A phenylalanine on one helix of the target, a STAS domain-containing protein from Gluconobacter, lies where helices 1 and 4 of an 89-residue minibinder meet its surface. Around it are leucines, glycines and a scattering of charged side chains.

The target sequence is: MMTVLCLPADMGTAFAKHFLQQLRDQATDIVLDGGAVKRLGGRCFEILLSAQKTAHGRQARFFIQNPSAEFQKALELLGGTFLLEKENNQ

The starting binder sequence is: MTDIERVLIALVGFFDRLAELRVEGRDDDEGIREAIRELKARLREEGLEGHPIARATLEVDEESNPRKAVKRLAQLLLEAFNEVFEPNL

Predicted complex (target, then binder):
Amino acid sequence: MMTVLCLPADMGTAFAKHFLQQLRDQATDIVLDGGAVKRLGGRCFEILLSAQKTAHGRQARFFIQNPSAEFQKALELLGGTFLLEKENNQ
Amino acid sequence: MTDIERVLIALVGFFDRLAELRVEGRDDDEGIREAIRELKARLREEGLEGHPIARATLEVDEESNPRKAVKRLAQLLLEAFNEVFEPNL
């Protein structure tokens, strides 16, 4: 059983410290639920980029499930849609 | 504060600006171009032109394909983050 971290509606700078702590509390696999997200700020975007790189460096999963339409559009704007790609093999 | 830290802060600020534009409904191509121009102006004003990541940032072409430029800037953001921090949460 894996723990899914639910992202808040506002992923602004105020969430960033809490986000980092939550990610540190997850062991190796990082699984996030994006269904509530309405806004994604630059600091949290940076943290998402770092989270994927960290998980891949440990040969672990990085996965965002249920990305909201707003989350998907925010990632498209910021150039981060690769964060939504499946990690089946490789 | 080091030059790479200043470059990282500027890049994060740019992505914060994009997030603001989206909330305001102004995230069209011209809004993105303006945000990139502001980022470049900040890097020049802070004297960061000599830093390799800042120089790569200054070389993106926001006029022809601003959305492609943003994808390049996201790569540069990750490079700047890695230079400032170990990739460890």

Every structure and outcome here is a computer model's view of the interface, not a laboratory measurement. Each design makes one mutation in the working design, meaning the best binder so far, which at first is the starting sequence.

Does F to T at position 15 give this binder better predicted affinity than the working design has?

Prediction: No, far poorer affinity. Binder F15, on helix 1, rests against target F45 and L78, and with threonine there the binder cannot be placed reliably. A small polar side chain probably cannot cover this hydrophobic patch as the ring does.

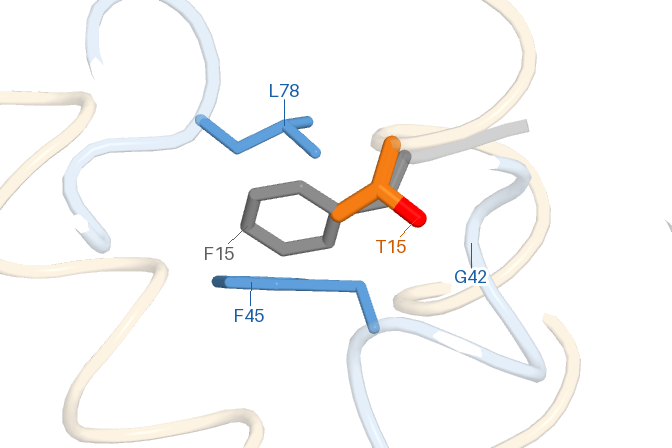
F to T at position 15, with the old side chain in gray, the new one in orange, and target G42, F45 and L78 in blue. Each close-up shows one of several predicted models, with close polar atoms joined by dashes; the description keeps to bonds found in a majority of the models.

Does R to V at position 22 compromise modelled binding relative to the working design?

Prediction: Yes, severely. Binder R22, on helix 1, forms a salt bridge with target E70 and lies along K73, A74 and L77. Valine yields no dependable complex, perhaps because it is too short to span that surface.

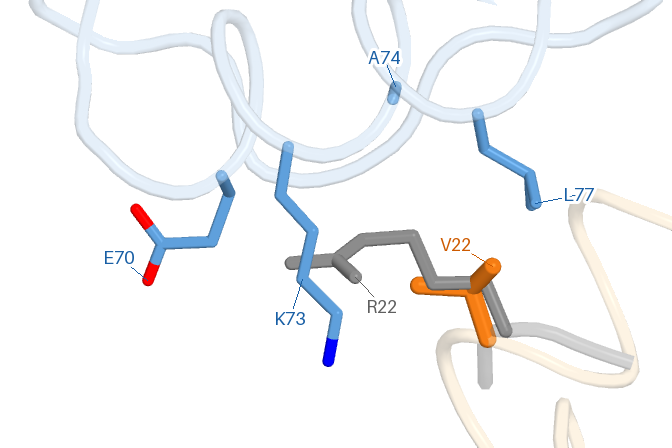
R to V at position 22, with target E70, K73, A74 and L77.

Should I prioritize L to V at position 89 when choosing which binders to make?

Prediction: No particular reason; expected binding is about the same. Binder L89, at the end of the chain, touches target S50, A51 and T54, whereas valine makes no lasting contact. That packing seems to contribute little here, and the working design keeps leucine.

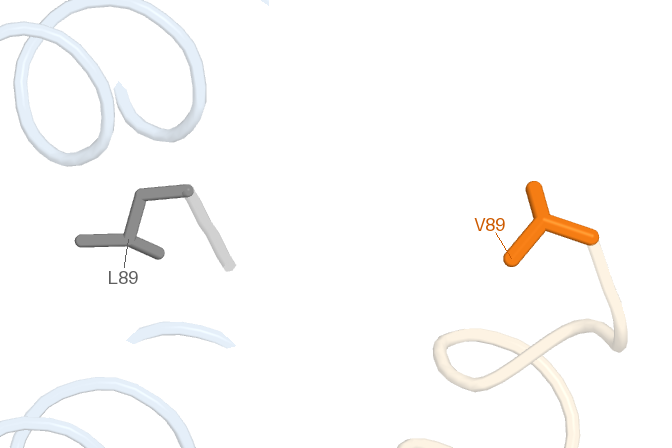
L to V at position 89, with the old binder laid onto the new pose and no target residue near enough to draw.

Which tag fits L to Y at position 8: better, worse or tie?

Prediction: Worse. Binder L8, on helix 1, only grazes target E46. Tyrosine settles against that glutamate, but binder L77 loses contact with target F45, so the larger ring may disturb more valuable packing nearby.

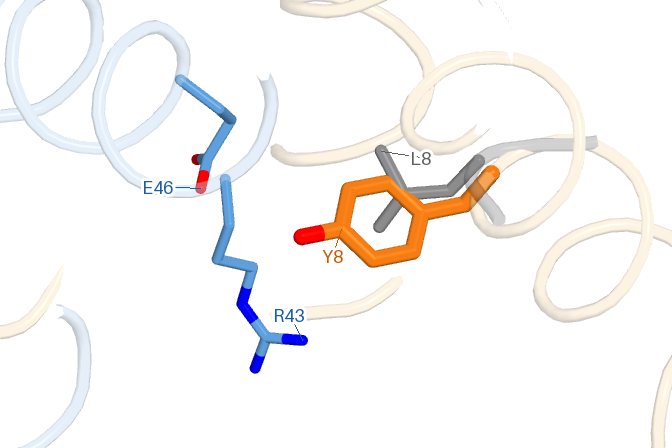
L to Y at position 8, with target R43 and E46.

Does K to S at position 71 improve predicted affinity?

Prediction: No, poorer affinity. At this position on binder helix 4, lysine and serine alike merely brush target G79. The contacts do not explain the loss.

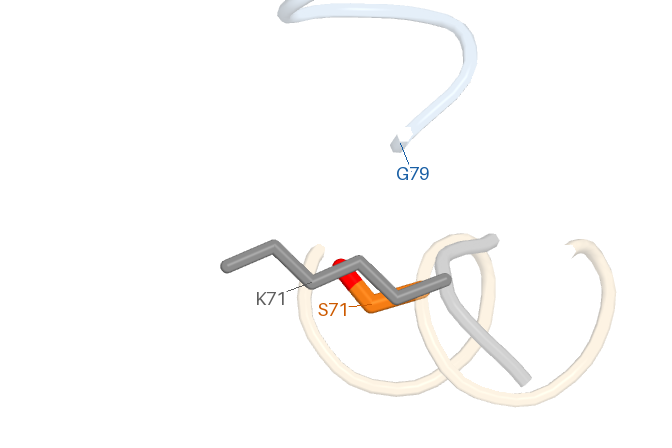
K to S at position 71, with target G79.

Does A to R at position 19 compromise computed binding?

Prediction: Yes, greatly. Binder A19, on helix 1, sits just within reach of target L40 and G41, and the arginine design finds no convincing position on the target. A long, positively charged side chain may be hard to accommodate so close to target R39.

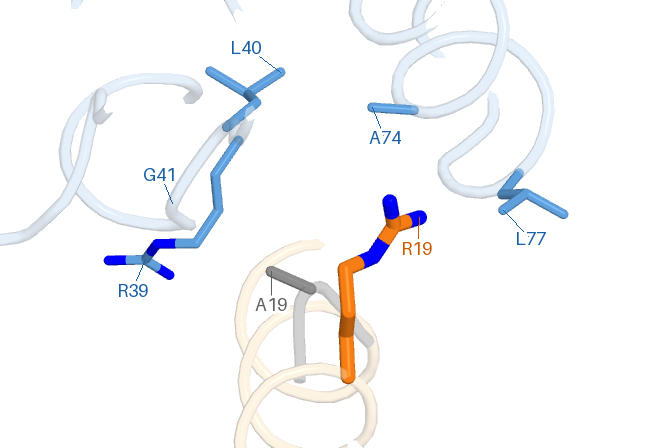
A to R at position 19, with target R39, L40, G41, A74 and L77.

Should I prioritize V to W at position 70?

Prediction: No, deprioritize it; modelled binding falls sharply. Binder V70, on helix 4, meets target L78, while tryptophan meets target L77 instead. Binder F85 gains contact with target K53, but binder F15, L18 and D27 part from target F45, L78 and L77, respectively. The bulky ring appears to push the binder out of its close fit.

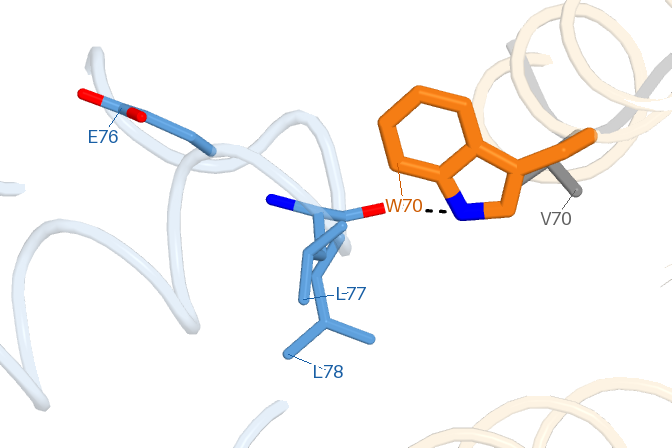
V to W at position 70, with the old binder laid onto the new pose beside target E76, L77 and L78.

Is A to L at position 74 better, worse or a tie?

Prediction: Far worse. Binder A74, on helix 4, fits against target F45. Leucine keeps that contact and reaches target G79 and F82, but binder L77 loses target F45 and L49, and binder V12 loses target R43. Alanine's small size probably lets the neighboring side chains come close to the target.

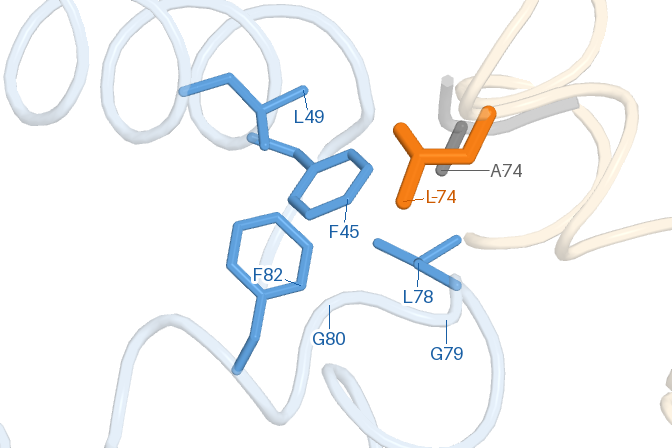
A to L at position 74, with target F45, L49, L78, G79, G80 and F82.

Does A to L at position 19 give better expected affinity than the working design has?

Prediction: No, about equal affinity. Where alanine skims target L40 and G41, leucine presses against target G41 and L78. Binder R22 also gains a hydrogen bond to the backbone of target K73, and binder L78 reaches target S50. The position evidently has some room, suggesting that arginine's trouble is its charge or length. Alanine stays.

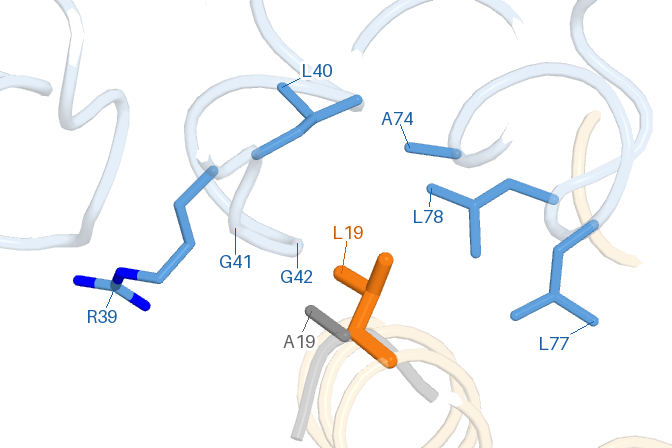
A to L at position 19, with target R39, L40, G41, G42, A74, L77 and L78.

Does L to F at position 78 compromise predicted binding?

Prediction: Yes, it does. Binder L78, on helix 4, leans on target L49, and phenylalanine touches both that residue and target K53. The rigid ring may fit less comfortably, though the contacts alone show no cause.

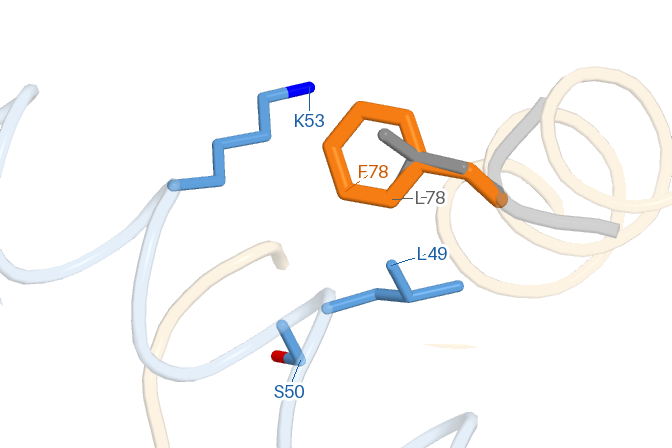
L to F at position 78, with target L49, S50 and K53.

Should V to D at position 23 be a priority among the binders to make?

Prediction: Yes, prioritize it; computed binding rises. Binder V23, on helix 1, offers target R39 only a nonpolar surface, whereas aspartate forms a salt bridge with it. Binder K71 also closes in on target G79. Pairing opposite charges is the likely benefit, and D23 becomes part of the working design.

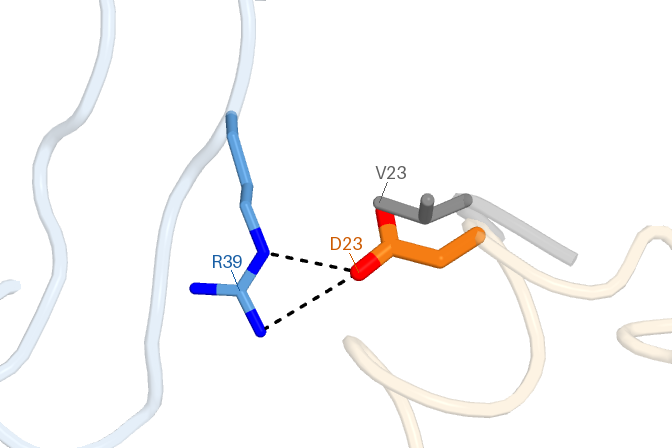
V to D at position 23, with target R39.

Which tag belongs on D to E at position 27: better, worse or tie?

Prediction: Worse. Binder D27 lies in a loop against target L77, and glutamate keeps both the contact and the charge. Nothing in the contacts accounts for the difference, although the shorter side chain might suit the loop's shape better.

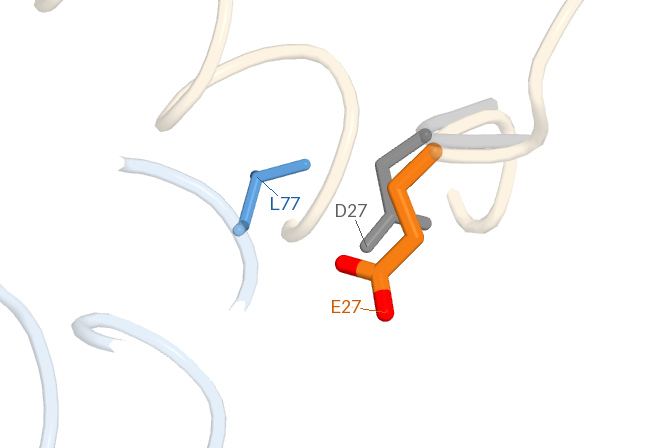
D to E at position 27, with target L77.

Does L to K at position 77 raise the binder's modelled affinity?

Prediction: No, it is much poorer. From helix 4, binder L77 nestles among target F45, E46 and L49, and with lysine no reliable arrangement emerges. Despite the nearby glutamate, putting a charge into this largely hydrophobic spot is probably too costly.

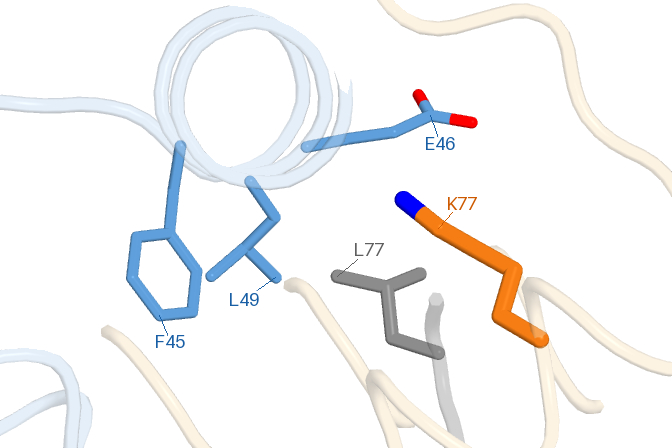
L to K at position 77, with the variant laid onto the earlier design's pose beside target F45, E46 and L49.

Does I to E at position 32 compromise expected binding?

Prediction: Yes, badly. Binder I32 reaches from helix 2 to target L77, and glutamate leaves the binder's placement uncertain. A carboxylate is a poor partner for leucine, so the mutation likely breaks up the nonpolar cover around that target residue.

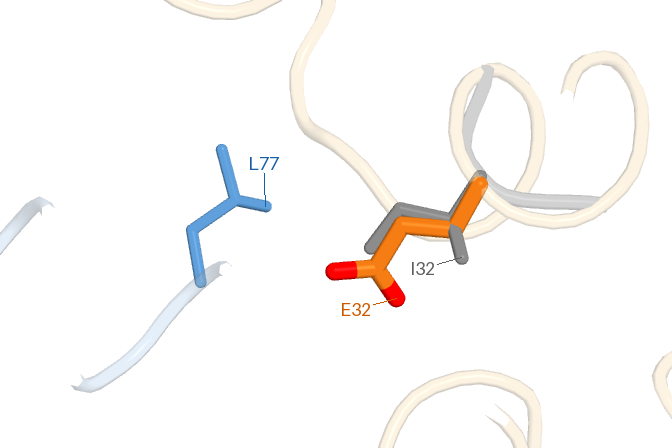
I to E at position 32, with the variant laid onto the earlier design's pose beside target L77.

Should I prioritize E to D at position 20?

Prediction: Yes; predicted binding rises. Binder E20, on helix 1, makes only glancing contact with target R39, but aspartate forms a salt bridge to it alongside binder D23. Since the charge is unchanged, the shorter side chain presumably positions it better. The working design now carries D20 and D23.

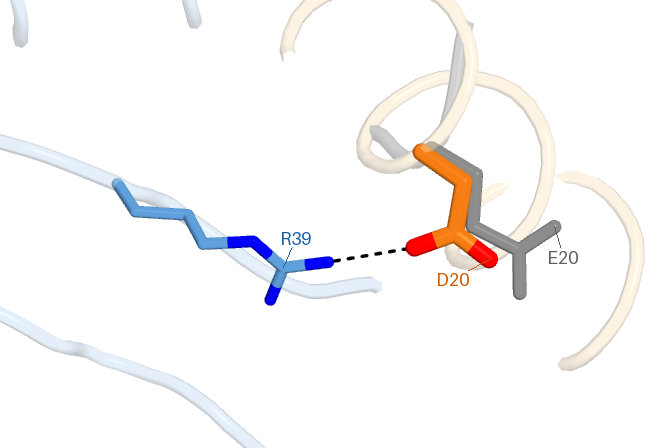
E to D at position 20, with target R39.

Does F to R at position 81 count as better, worse or a tie?

Prediction: Better. Binder F81, on helix 4, lies across target E46 and S50. Arginine preserves that packing while adding a salt bridge to the glutamate and a hydrogen bond to the serine, and binder L89 gains a backbone hydrogen bond to target T54. These gains seem to outweigh the like charge of target R24 nearby. R81 joins the working design.

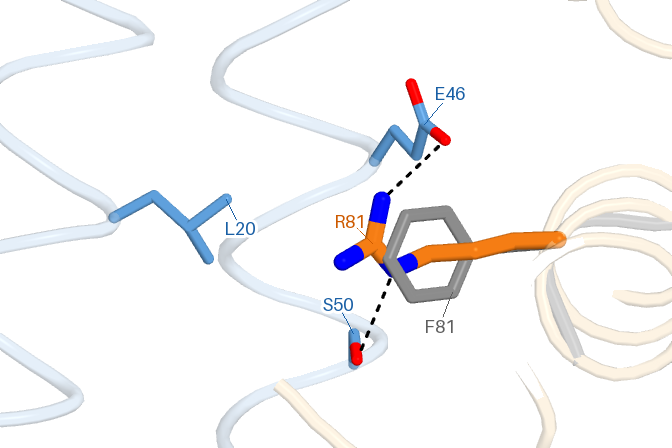
F to R at position 81, with target L20, E46 and S50.

Does R to M at position 22 give better computed affinity than the working design has?

Prediction: No, roughly equal affinity. In the working design, binder R22 touches target A74 and L77 without its earlier salt bridge, and methionine covers both plus target K73. Set beside the valine result, this suggests that a long, flexible side chain matters more than a charge. Arginine is retained.

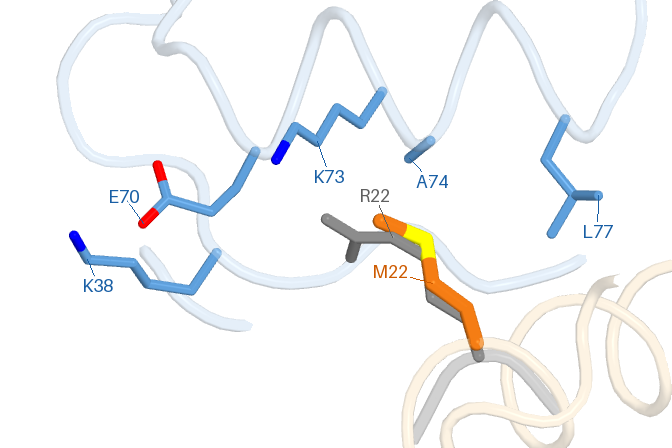
R to M at position 22, with target K38, E70, K73, A74 and L77.

Does L to I at position 89 compromise modelled binding?

Prediction: No, it roughly matches the working design. Binder L89 now contacts target L20, L23, S50, A51 and T54, with backbone hydrogen bonds to target R24 and T54. Isoleucine keeps everything except the contact with target S50. As with valine, the exact side chain seems unimportant, and leucine stays.

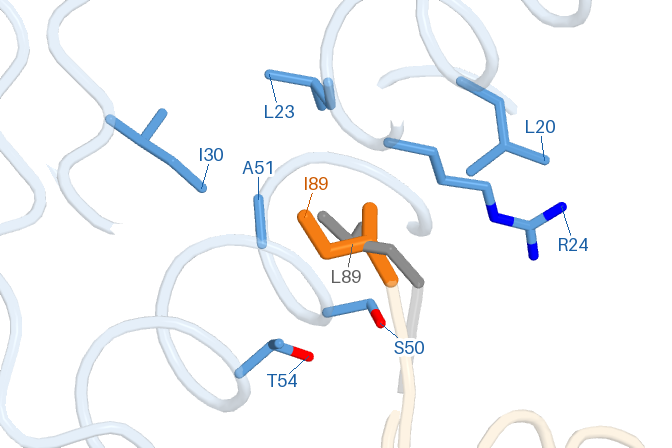
L to I at position 89, with target L20, L23, R24, I30, S50, A51 and T54.

Should I give priority to D to E at position 23?

Prediction: No particular reason; expected binding is essentially unchanged. Either acid rests against target R39 and forms a salt bridge with it, so charge appears to count for more than length here. Aspartate is kept.

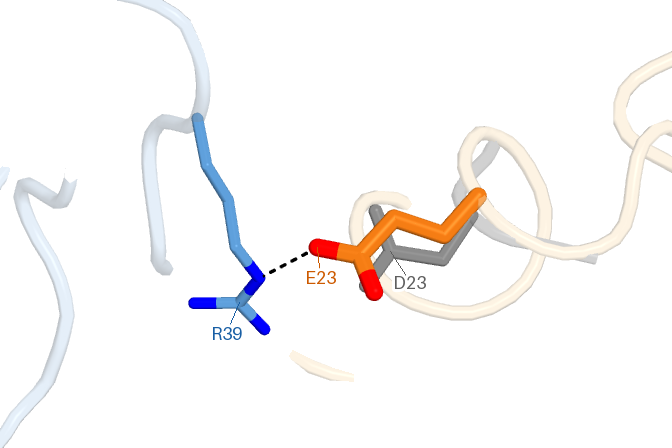
D to E at position 23, with target R39.

The best design overall combines E to D at position 20, V to D at position 23 and F to R at position 81. It ranks far above the starting binder, and its interface is predicted with confidence.

Its sequence is: MTDIERVLIALVGFFDRLADLRDEGRDDDEGIREAIRELKARLREEGLEGHPIARATLEVDEESNPRKAVKRLAQLLLEARNEVFEPNL

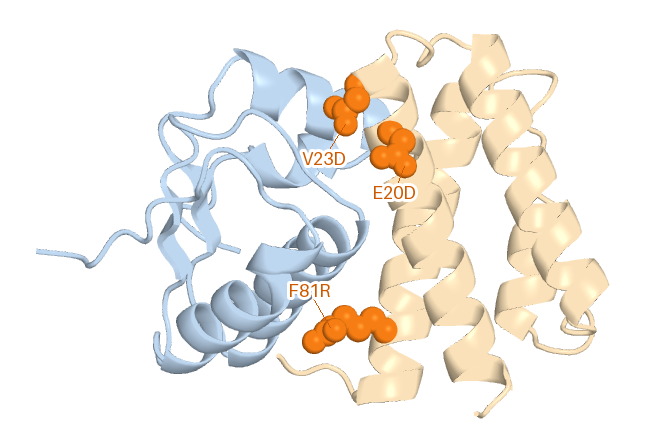
The whole final complex, with the target in pale blue, the binder in pale orange and the side chains that differ from the start as orange spheres.

Against this target, the predictions favor a closely fitted hydrophobic center over target F45, L49, L77 and L78. On the binder, that means an aromatic ring at position 15, aliphatic side chains at I32, V70, L77 and L78, a small residue at 74, and a long one such as arginine or methionine at 22. Binder V12 and L18 add packing and D16 hydrogen bonds to the backbone of target G42, though no mutation tests their importance.

Around that center, the predictions favor complementary charges: aspartate at binder position 20 and either acid at 23 for target R39, and arginine at binder position 81 for target E46 and S50. Binder position 19 tolerates alanine or leucine, and 89 tolerates leucine, isoleucine or valine. The predictions argue against arginine at binder position 19, a charge at 32 or 77, short side chains at 15 or 22, and extra bulk at 8, 70, 74 or 78, even where it adds contacts. They also prefer binder D27 to glutamate and K71 to serine, for reasons the contacts leave open.